The target was the sporulation protein SsgA from Streptomyces.

Target sequence: MAYHLDKSLDMELVLAPDEHVTVPASLRYGSDDPYAVTFAFHTGTEAPVTWTFARDLLADGVLRPTGDGDIRLWPSGAGHGMVLNLALSSPAGRARLAAPLRVVTDWLTHTYHLVPAGRETDDLDVEAELCRLLHGAG

Starting nanobody, numbered sequentially along the chain: QVQLQESGGGLVQPGGSLRLSCAASGFTIDDYVMSWVRQAPGEGREWVSSILSLLGLIYYADSVKGRFTIARDNVKNTLYLLMDSLKSDDTAVYYCARVDDYDGGISWGQGTQVTVSS

Co-folded model of the target and the binder:
Amino acid sequence: MAYHLDKSLDMELVLAPDEHVTVPASLRYGSDDPYAVTFAFHTGTEAPVTWTFARDLLADGVLRPTGDGDIRLWPSGAGHGMVLNLALSSPAGRARLAAPLRVVTDWLTHTYHLVPAGRETDDLDVEAELCRLLHGAG
Amino acid sequence: QVQLQESGGGLVQPGGSLRLSCAASGFTIDDYVMSWVRQAPGEGREWVSSILSLLGLIYYADSVKGRFTIARDNVKNTLYLLMDSLKSDDTAVYYCARVDDYDGGISWGQGTQVTVSS
Repeated sequence: MAYHLDKSLDMELVLAPDEHVTVPASLRYGSDDPYAVTFAFHTGTEAPVTWTFARDLLADGVLRPTGDGDIRLWPSGAGHGMVLNLALSSPAGRARLAAPLRVVTDWLTHTYHLVPAGRETDDLDVEAELCRLLHGAG
Repeated sequence: QVQLQESGGGLVQPGGSLRLSCAASGFTIDDYVMSWVRQAPGEGREWVSSILSLLGLIYYADSVKGRFTIARDNVKNTLYLLMDSLKSDDTAVYYCARVDDYDGGISWGQGTQVTVSS
């Protein structure tokens, strides 16, 4: 049985100095693809633009600058104003966005409660599944 | 290496039209968020319009919506701003800008003057 953790949030897309626009987005994780996370960007009537990358890369990126090439992540700001910055690059182009760090970190913590680090290849460990269903740690 | 060169500005009557161009070198324009920003005498900067391929999005400031069109020609590696129904309030230096992703900054052109006057 596969479990999914999806979280909606608003992200800020950089357009110019001190000019941003809100892009609705979703954070997606499934126990059936336990090494990966997906950011989905909702741009109106089209299907969302998706960006899939390693969960461990996101875990590093919420703590310190990480990544290269296609995705770079780094935290910035202070206190309640902390954000996770994303610099995305692909053949389709590049963009820089920011997400509320607390929202991303809280969601990411729940993915690790569902499938703990180092246990991704286990047969979707029954203990992790039971912990999630009981709302154990938050 | 990265260069942005604006052109096409000038003096135009109210209600007139202009096409601004921004020739880019040292990078592929389609790969970046590209923006037009203007600055009137004695005023702060005002963002005008942006285009990006990654998310397939085009944005306009409310003050220019319906009158201005941002476009690009990937063969010529050139960004355009097509300005119609120009008003005296549109008088400004217009800058082409690339949103950089390595140092968190913006790469700017030198600007082109647009003057809307009778």

All structures and changes in binding described here were computed, not measured.

The first round made D31->E + V99->L in the nanobody. D31, in CDR1, shared a backbone hydrogen bond with target R94, and V99, in CDR3, lay against target V14 and L15. By the model, binding was about as likely as before, and the starting design was kept. E31 added a salt bridge to target R94, but binder Y32 lost its hydrogen bond to that arginine, and L99 retained only the V14 contact. Gains and losses may have cancelled.

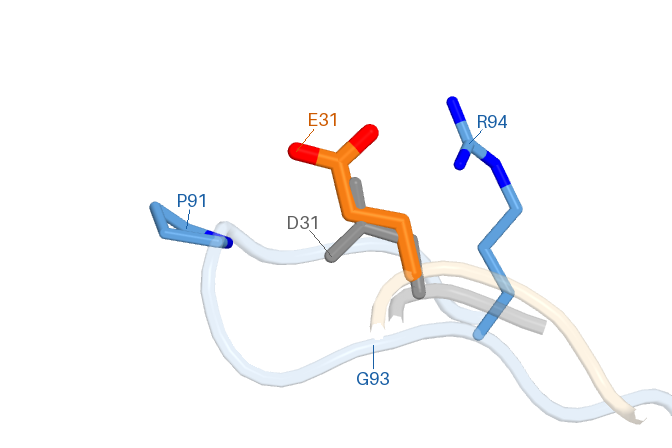
D31->E is shown with the old side chain in gray, the new one in orange, and target P91, G93 and R94 in blue. Only one of the repeated predictions is pictured each time, with dashes for its possible hydrogen bonds; the text follows the consensus of the predictions, so the two can differ.

Round two made L55->F in CDR2, where the leucine touched target F41 and V49. The variant was expected to be a far stronger binder and became the best design so far. The phenylalanine kept both contacts and also reached target L13, T43 and L97. Its broad ring probably filled this largely hydrophobic patch, formed by several strands, more completely than leucine could.

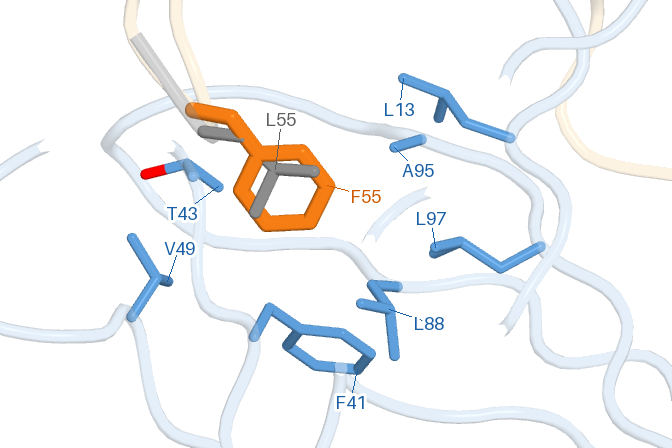
L55->F appears among target L13, F41, T43, V49, L88, A95 and L97.

Next came D31->Q + S35->Y, both in CDR1. The old residues hydrogen-bonded to the target backbone, D31 at R94 and S35 at L15. The pair made binding more likely, by the model, and was carried forward. Q31 kept the R94 bond and added one to the backbone of target P91. Y35 settled against target A16 and P17, while binder S50 took over bonding to the L15 backbone. This round alone could not divide the credit between the mutations.

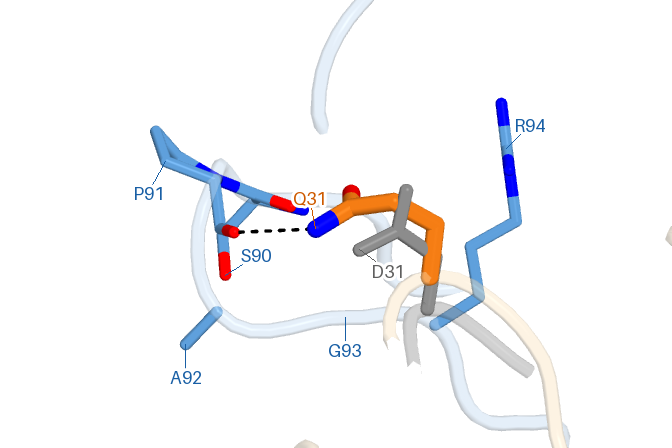
D31->Q is drawn beside target S90, P91, A92, G93 and R94.

Round four combined Y35->L + V99->L. Y35 rested on target A16 and P17, whereas V99 now only grazed target V14, L15 and A16. Expected binding strength hardly moved, so neither mutation was kept. L35 touched A16 without reaching P17, and L99 drew closer to V14. Better packing at one position may have offset poorer packing at the other.

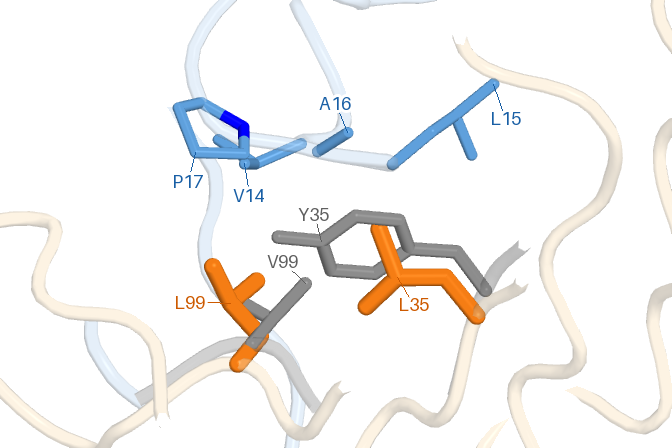
Y35->L + V99->L are shown with target V14, L15, A16 and P17.

In round five, Y102->E replaced a CDR3 tyrosine that leaned on target R72. The model found binding neither more nor less likely, and the tyrosine stayed. The glutamate made only slight contact with R72 and formed no salt bridge, suggesting that an opposite charge nearby was not enough to improve on the ring.

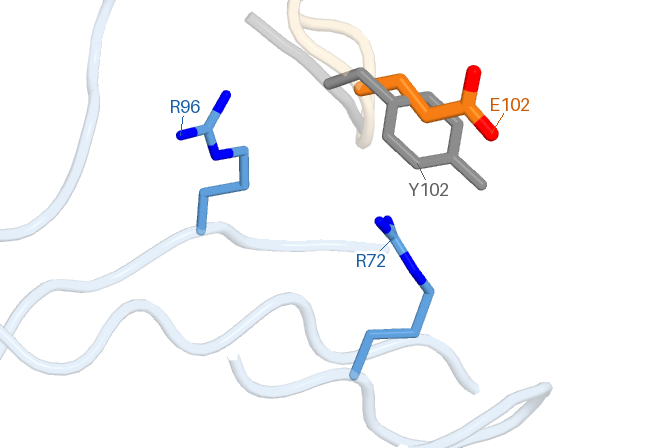
Y102->E is seen with target R72 and R96.

Round six tried Y35->F + S50->A, removing a hydroxyl at each position. Y35 lay on target A16 and P17, and S50, in CDR2, touched target L15 and hydrogen-bonded to its backbone. This design was far less likely to bind, by the model, and was dropped. It could not be placed reliably on the target, so its contacts were unknown. Alanine's inability to make the serine's hydrogen bond was a plausible cause, though the change at position 35 could have contributed.

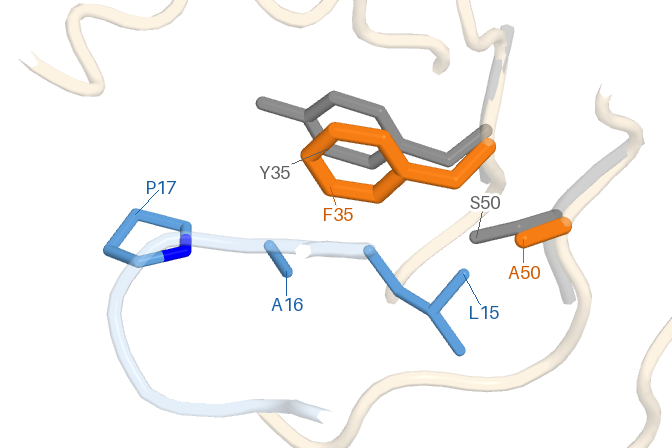
Y35->F + S50->A are drawn with target L15, A16 and P17.

The seventh round paired L52->I + V99->L. L52, in CDR2, contacted target L13 and L15, while V99 sat loosely beside target V14, L15 and A16. The result was expected to be a stronger binder and became the best design so far. L99 now fitted against target V14, A16 and P17, I52 only skimmed the surface, and binder D101 gained a backbone hydrogen bond with target R96. V99->L had brought no gain in its earlier pairings, so the benefit may have come from the isoleucine or from the combination.

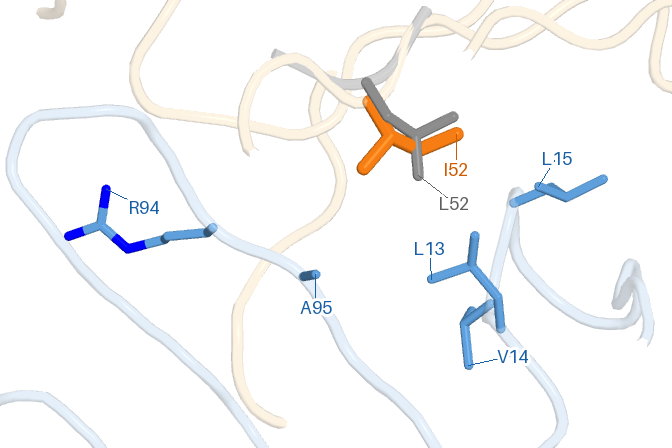
L52->I is shown near target L13, V14, L15, R94 and A95.

Round eight made Y35->S, putting the original serine in place of the ring that covered target A16 and P17. A weaker binder was expected, and Y35 was retained. The serine recovered its hydrogen bond to the backbone of target L15, but the ring's contacts vanished and binder L99 parted from A16. Nonpolar packing seemed worth more here than that bond, which also fitted the earlier tolerance of leucine.

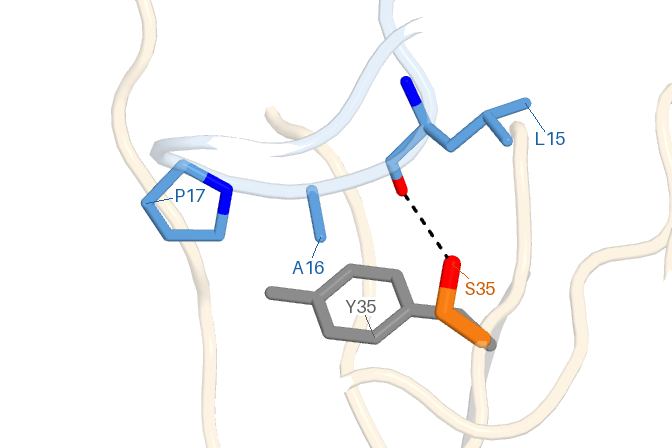
Y35->S appears alongside target L15, A16 and P17.

In round nine, D30->S altered a CDR1 residue in marginal contact with target A92 and G93. The modelled likelihood of binding stayed about level, and the mutation was not adopted. Serine was just as peripheral, which probably explained why losing the charge mattered little.

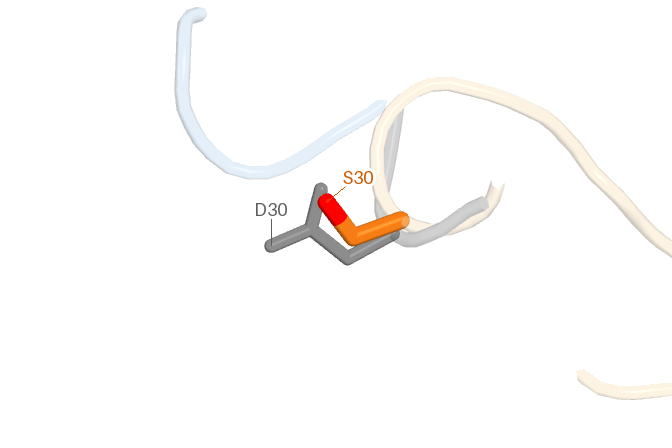
D30->S is shown with no target residue close enough to be drawn.

Round ten introduced V33->T + L54->Y. V33, in CDR1, brushed target L15, R94 and A95, while L54, in CDR2, nestled among target W51, L88 and the stretch from A92 to A95. Binding became less likely, by the model, and both were set aside. T33 hydrogen-bonded to the R94 backbone, and Y54 kept most of the leucine's neighbours, exchanging target A92 for S89. These contacts did not explain the decline, although tyrosine may have been too large or polar for the site.

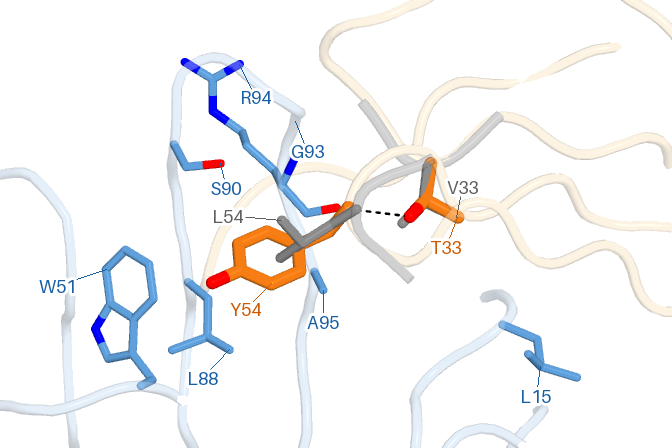
V33->T + L54->Y are seen with target L15, W51, L88, S90, G93, R94 and A95.

Round eleven changed adjacent CDR2 residues with I52->Y + S53->G. I52 lightly touched target L13, L15, R94 and A95, and S53 just reached target A92. The variant was expected to be a much weaker binder and was discarded. Y52 pressed against target L13, V14, L15 and A95 and hydrogen-bonded to the V14 backbone. However, binder L54 lost target L88 and A95, and binder F55 lost L13. The ring may have displaced these neighbours, or glycine may have loosened the loop.

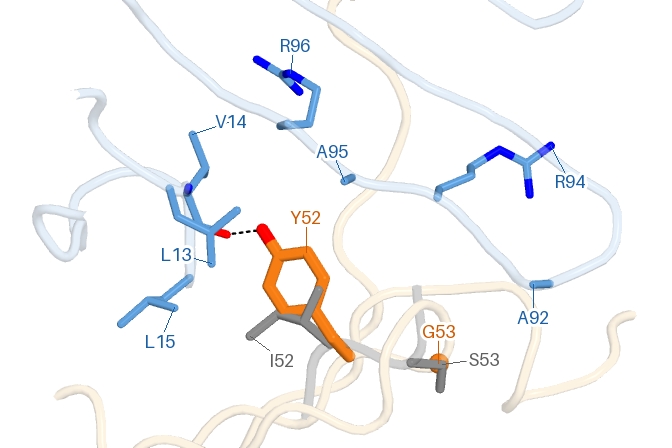
I52->Y + S53->G are drawn among target L13, V14, L15, A92, R94, A95 and R96.

Y59->I followed in round twelve, at a CDR2 position lying against target L15 and V21. No real change in binding strength was expected, and Y59 remained. Isoleucine preserved both contacts, suggesting that a hydrophobic side chain could serve here without being aromatic.

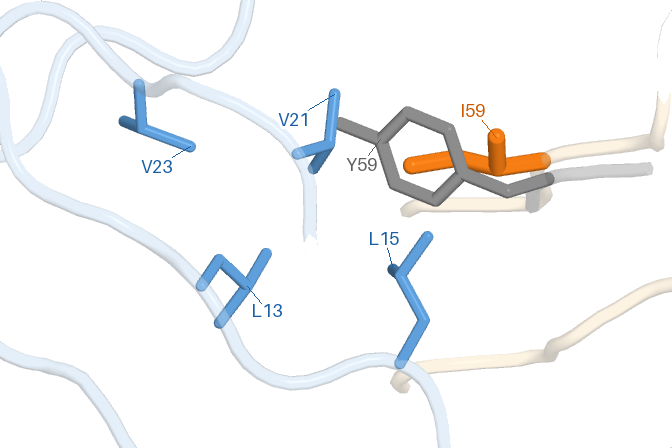
Y59->I is shown beside target L13, L15, V21 and V23.

Round thirteen made D103->E in CDR3, where the aspartate scarcely reached target R96. The design was about equally likely to bind, by the model, and was not taken further. Despite its extra length, glutamate also stayed at the fringe of R96, apparently too loosely placed to form a salt bridge.

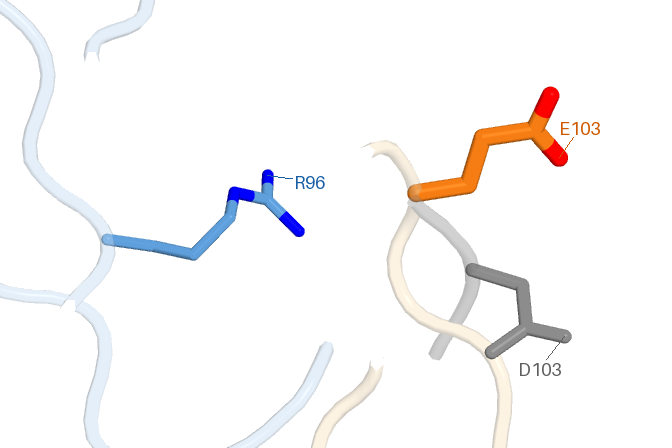
D103->E appears with target R96.

In round fourteen, S50->I replaced the serine that touched target L15 and bonded to its backbone. The model made this variant far less likely to bind, so S50 stayed. Isoleucine still touched L15 but could not supply the hydrogen bond. Binder Y35 took up such a bond while leaving target P17, framework W47 lost contact with L15, and binder Q31 lost its backbone pairing with target R94. A bulkier, nonpolar side chain seemed to disturb the fit well beyond its own position.

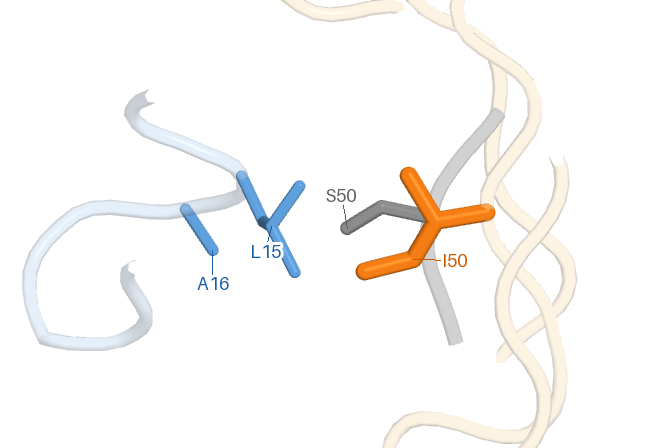
S50->I is drawn next to target L15 and A16.

Round fifteen tested Y35->I + S50->R, changing both the ring on target A16 and P17 and the serine bonded to target L15. A far weaker binder was expected, and the pair was rejected. No dependable structure of the complex emerged. A long, charged arginine probably fitted poorly where serine had been, but its effect could not be separated from the loss of Y35.

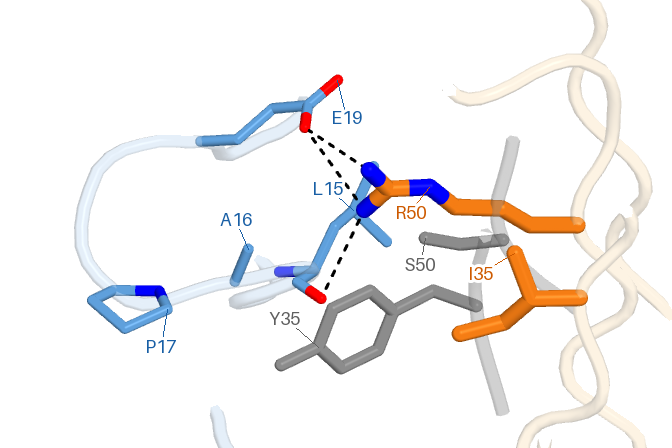
Y35->I + S50->R are shown with target L15, A16, P17 and E19.

Round sixteen joined S50->Y + Y102->Q. S50 held the backbone of target L15, and Y102 by now lay against target R72 and W74, with a hydrogen bond to the arginine. Modelled binding was much less likely, and the best design so far was unchanged. The predicted arrangement was too uncertain to yield contacts. Since position 102 had tolerated glutamate earlier, crowding at position 50 was the likelier cause.

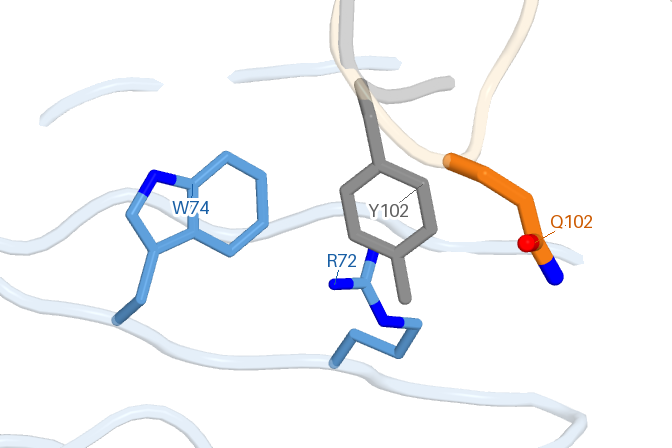
Y102->Q is seen beside target R72 and W74.

In round seventeen, Q31->E put a negative charge on a residue whose backbone hydrogen-bonded to target R94. The variant was expected to bind about as strongly, and Q31 was kept. The same bonds persisted, and binder Y102 gained a backbone hydrogen bond with target R96. Position 31 appeared to work mainly through its backbone, which either side chain could support.

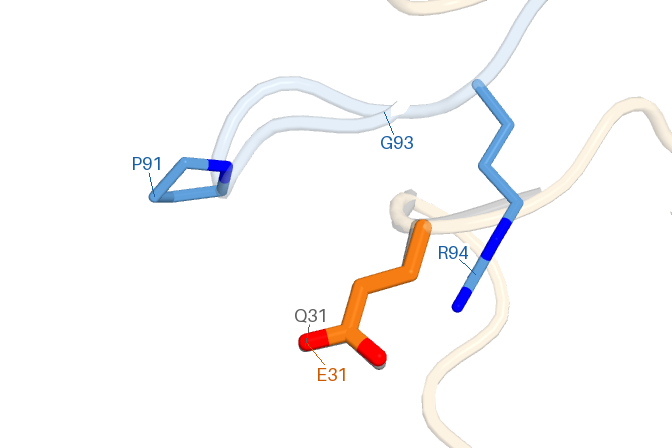
Q31->E is drawn with target P91, G93 and R94.

Round eighteen made I52->Y alone, replacing the isoleucine that skimmed target L13, L15, R94 and A95. By the model, the design was far less likely to bind, and it was not kept. Y52 lay against target L13, V14, L15 and A95 and bonded to the target backbone at V14 and R96. Meanwhile binder L54 lost target L88, binder F55 lost target L97, and binder Q31 lost its backbone pairing with R94. Tyrosine thus did harm without the earlier glycine, probably by making its contacts at its neighbours' expense.

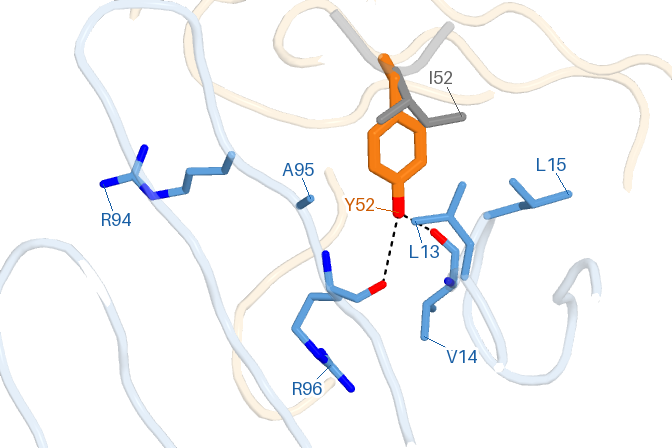
I52->Y appears among target L13, V14, L15, R94, A95 and R96.

The best design overall came from round seven and carried D31->Q + S35->Y + L52->I + L55->F + V99->L. It was expected to be a far stronger binder than the starting nanobody, and its interface was predicted with confidence.

Final sequence: QVQLQESGGGLVQPGGSLRLSCAASGFTIDQYVMYWVRQAPGEGREWVSSIISLFGLIYYADSVKGRFTIARDNVKNTLYLLMDSLKSDDTAVYYCARLDDYDGGISWGQGTQVTVSS

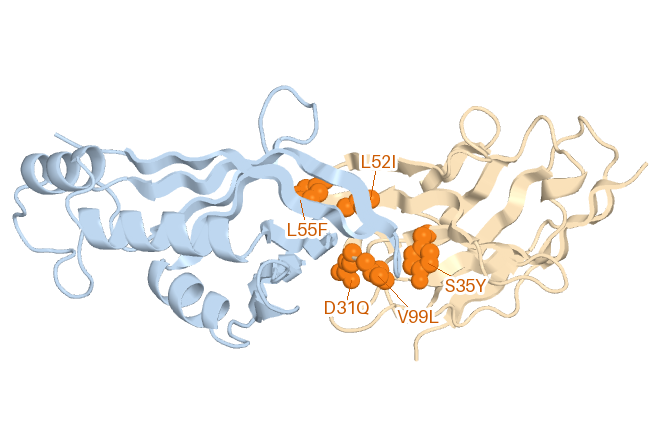
The whole final complex is shown with the target in pale blue, the binder in pale orange, and the side chains that differ from the start as orange spheres.

Against SsgA, the predictions favored well-fitted hydrophobic side chains supported by hydrogen bonds to the target backbone. The clearest gain came from phenylalanine at binder position 55, spanning target L13, F41, V49 and L97, beside a leucine at 54 that met target W51 and L88. Along target V14 to P17, the preferred set was tyrosine at 35, a small hydrogen-bonding serine at 50, and leucine at 99, whose benefit appeared only together with isoleucine at 52. Position 59 accepted either tyrosine or isoleucine. On the polar side, the backbone of binder residue 31 held target R94, and binder D101, which was never varied, formed salt bridges with target R72 and R94.

Changes at binder positions 30, 102 and 103 offered no predicted gain. The predictions argued against the pair V33->T + L54->Y, against returning to serine at 35, and most strongly against tyrosine at 52 and every design that replaced S50. New contacts appeared to be of little use on this surface when they unseated those already in place.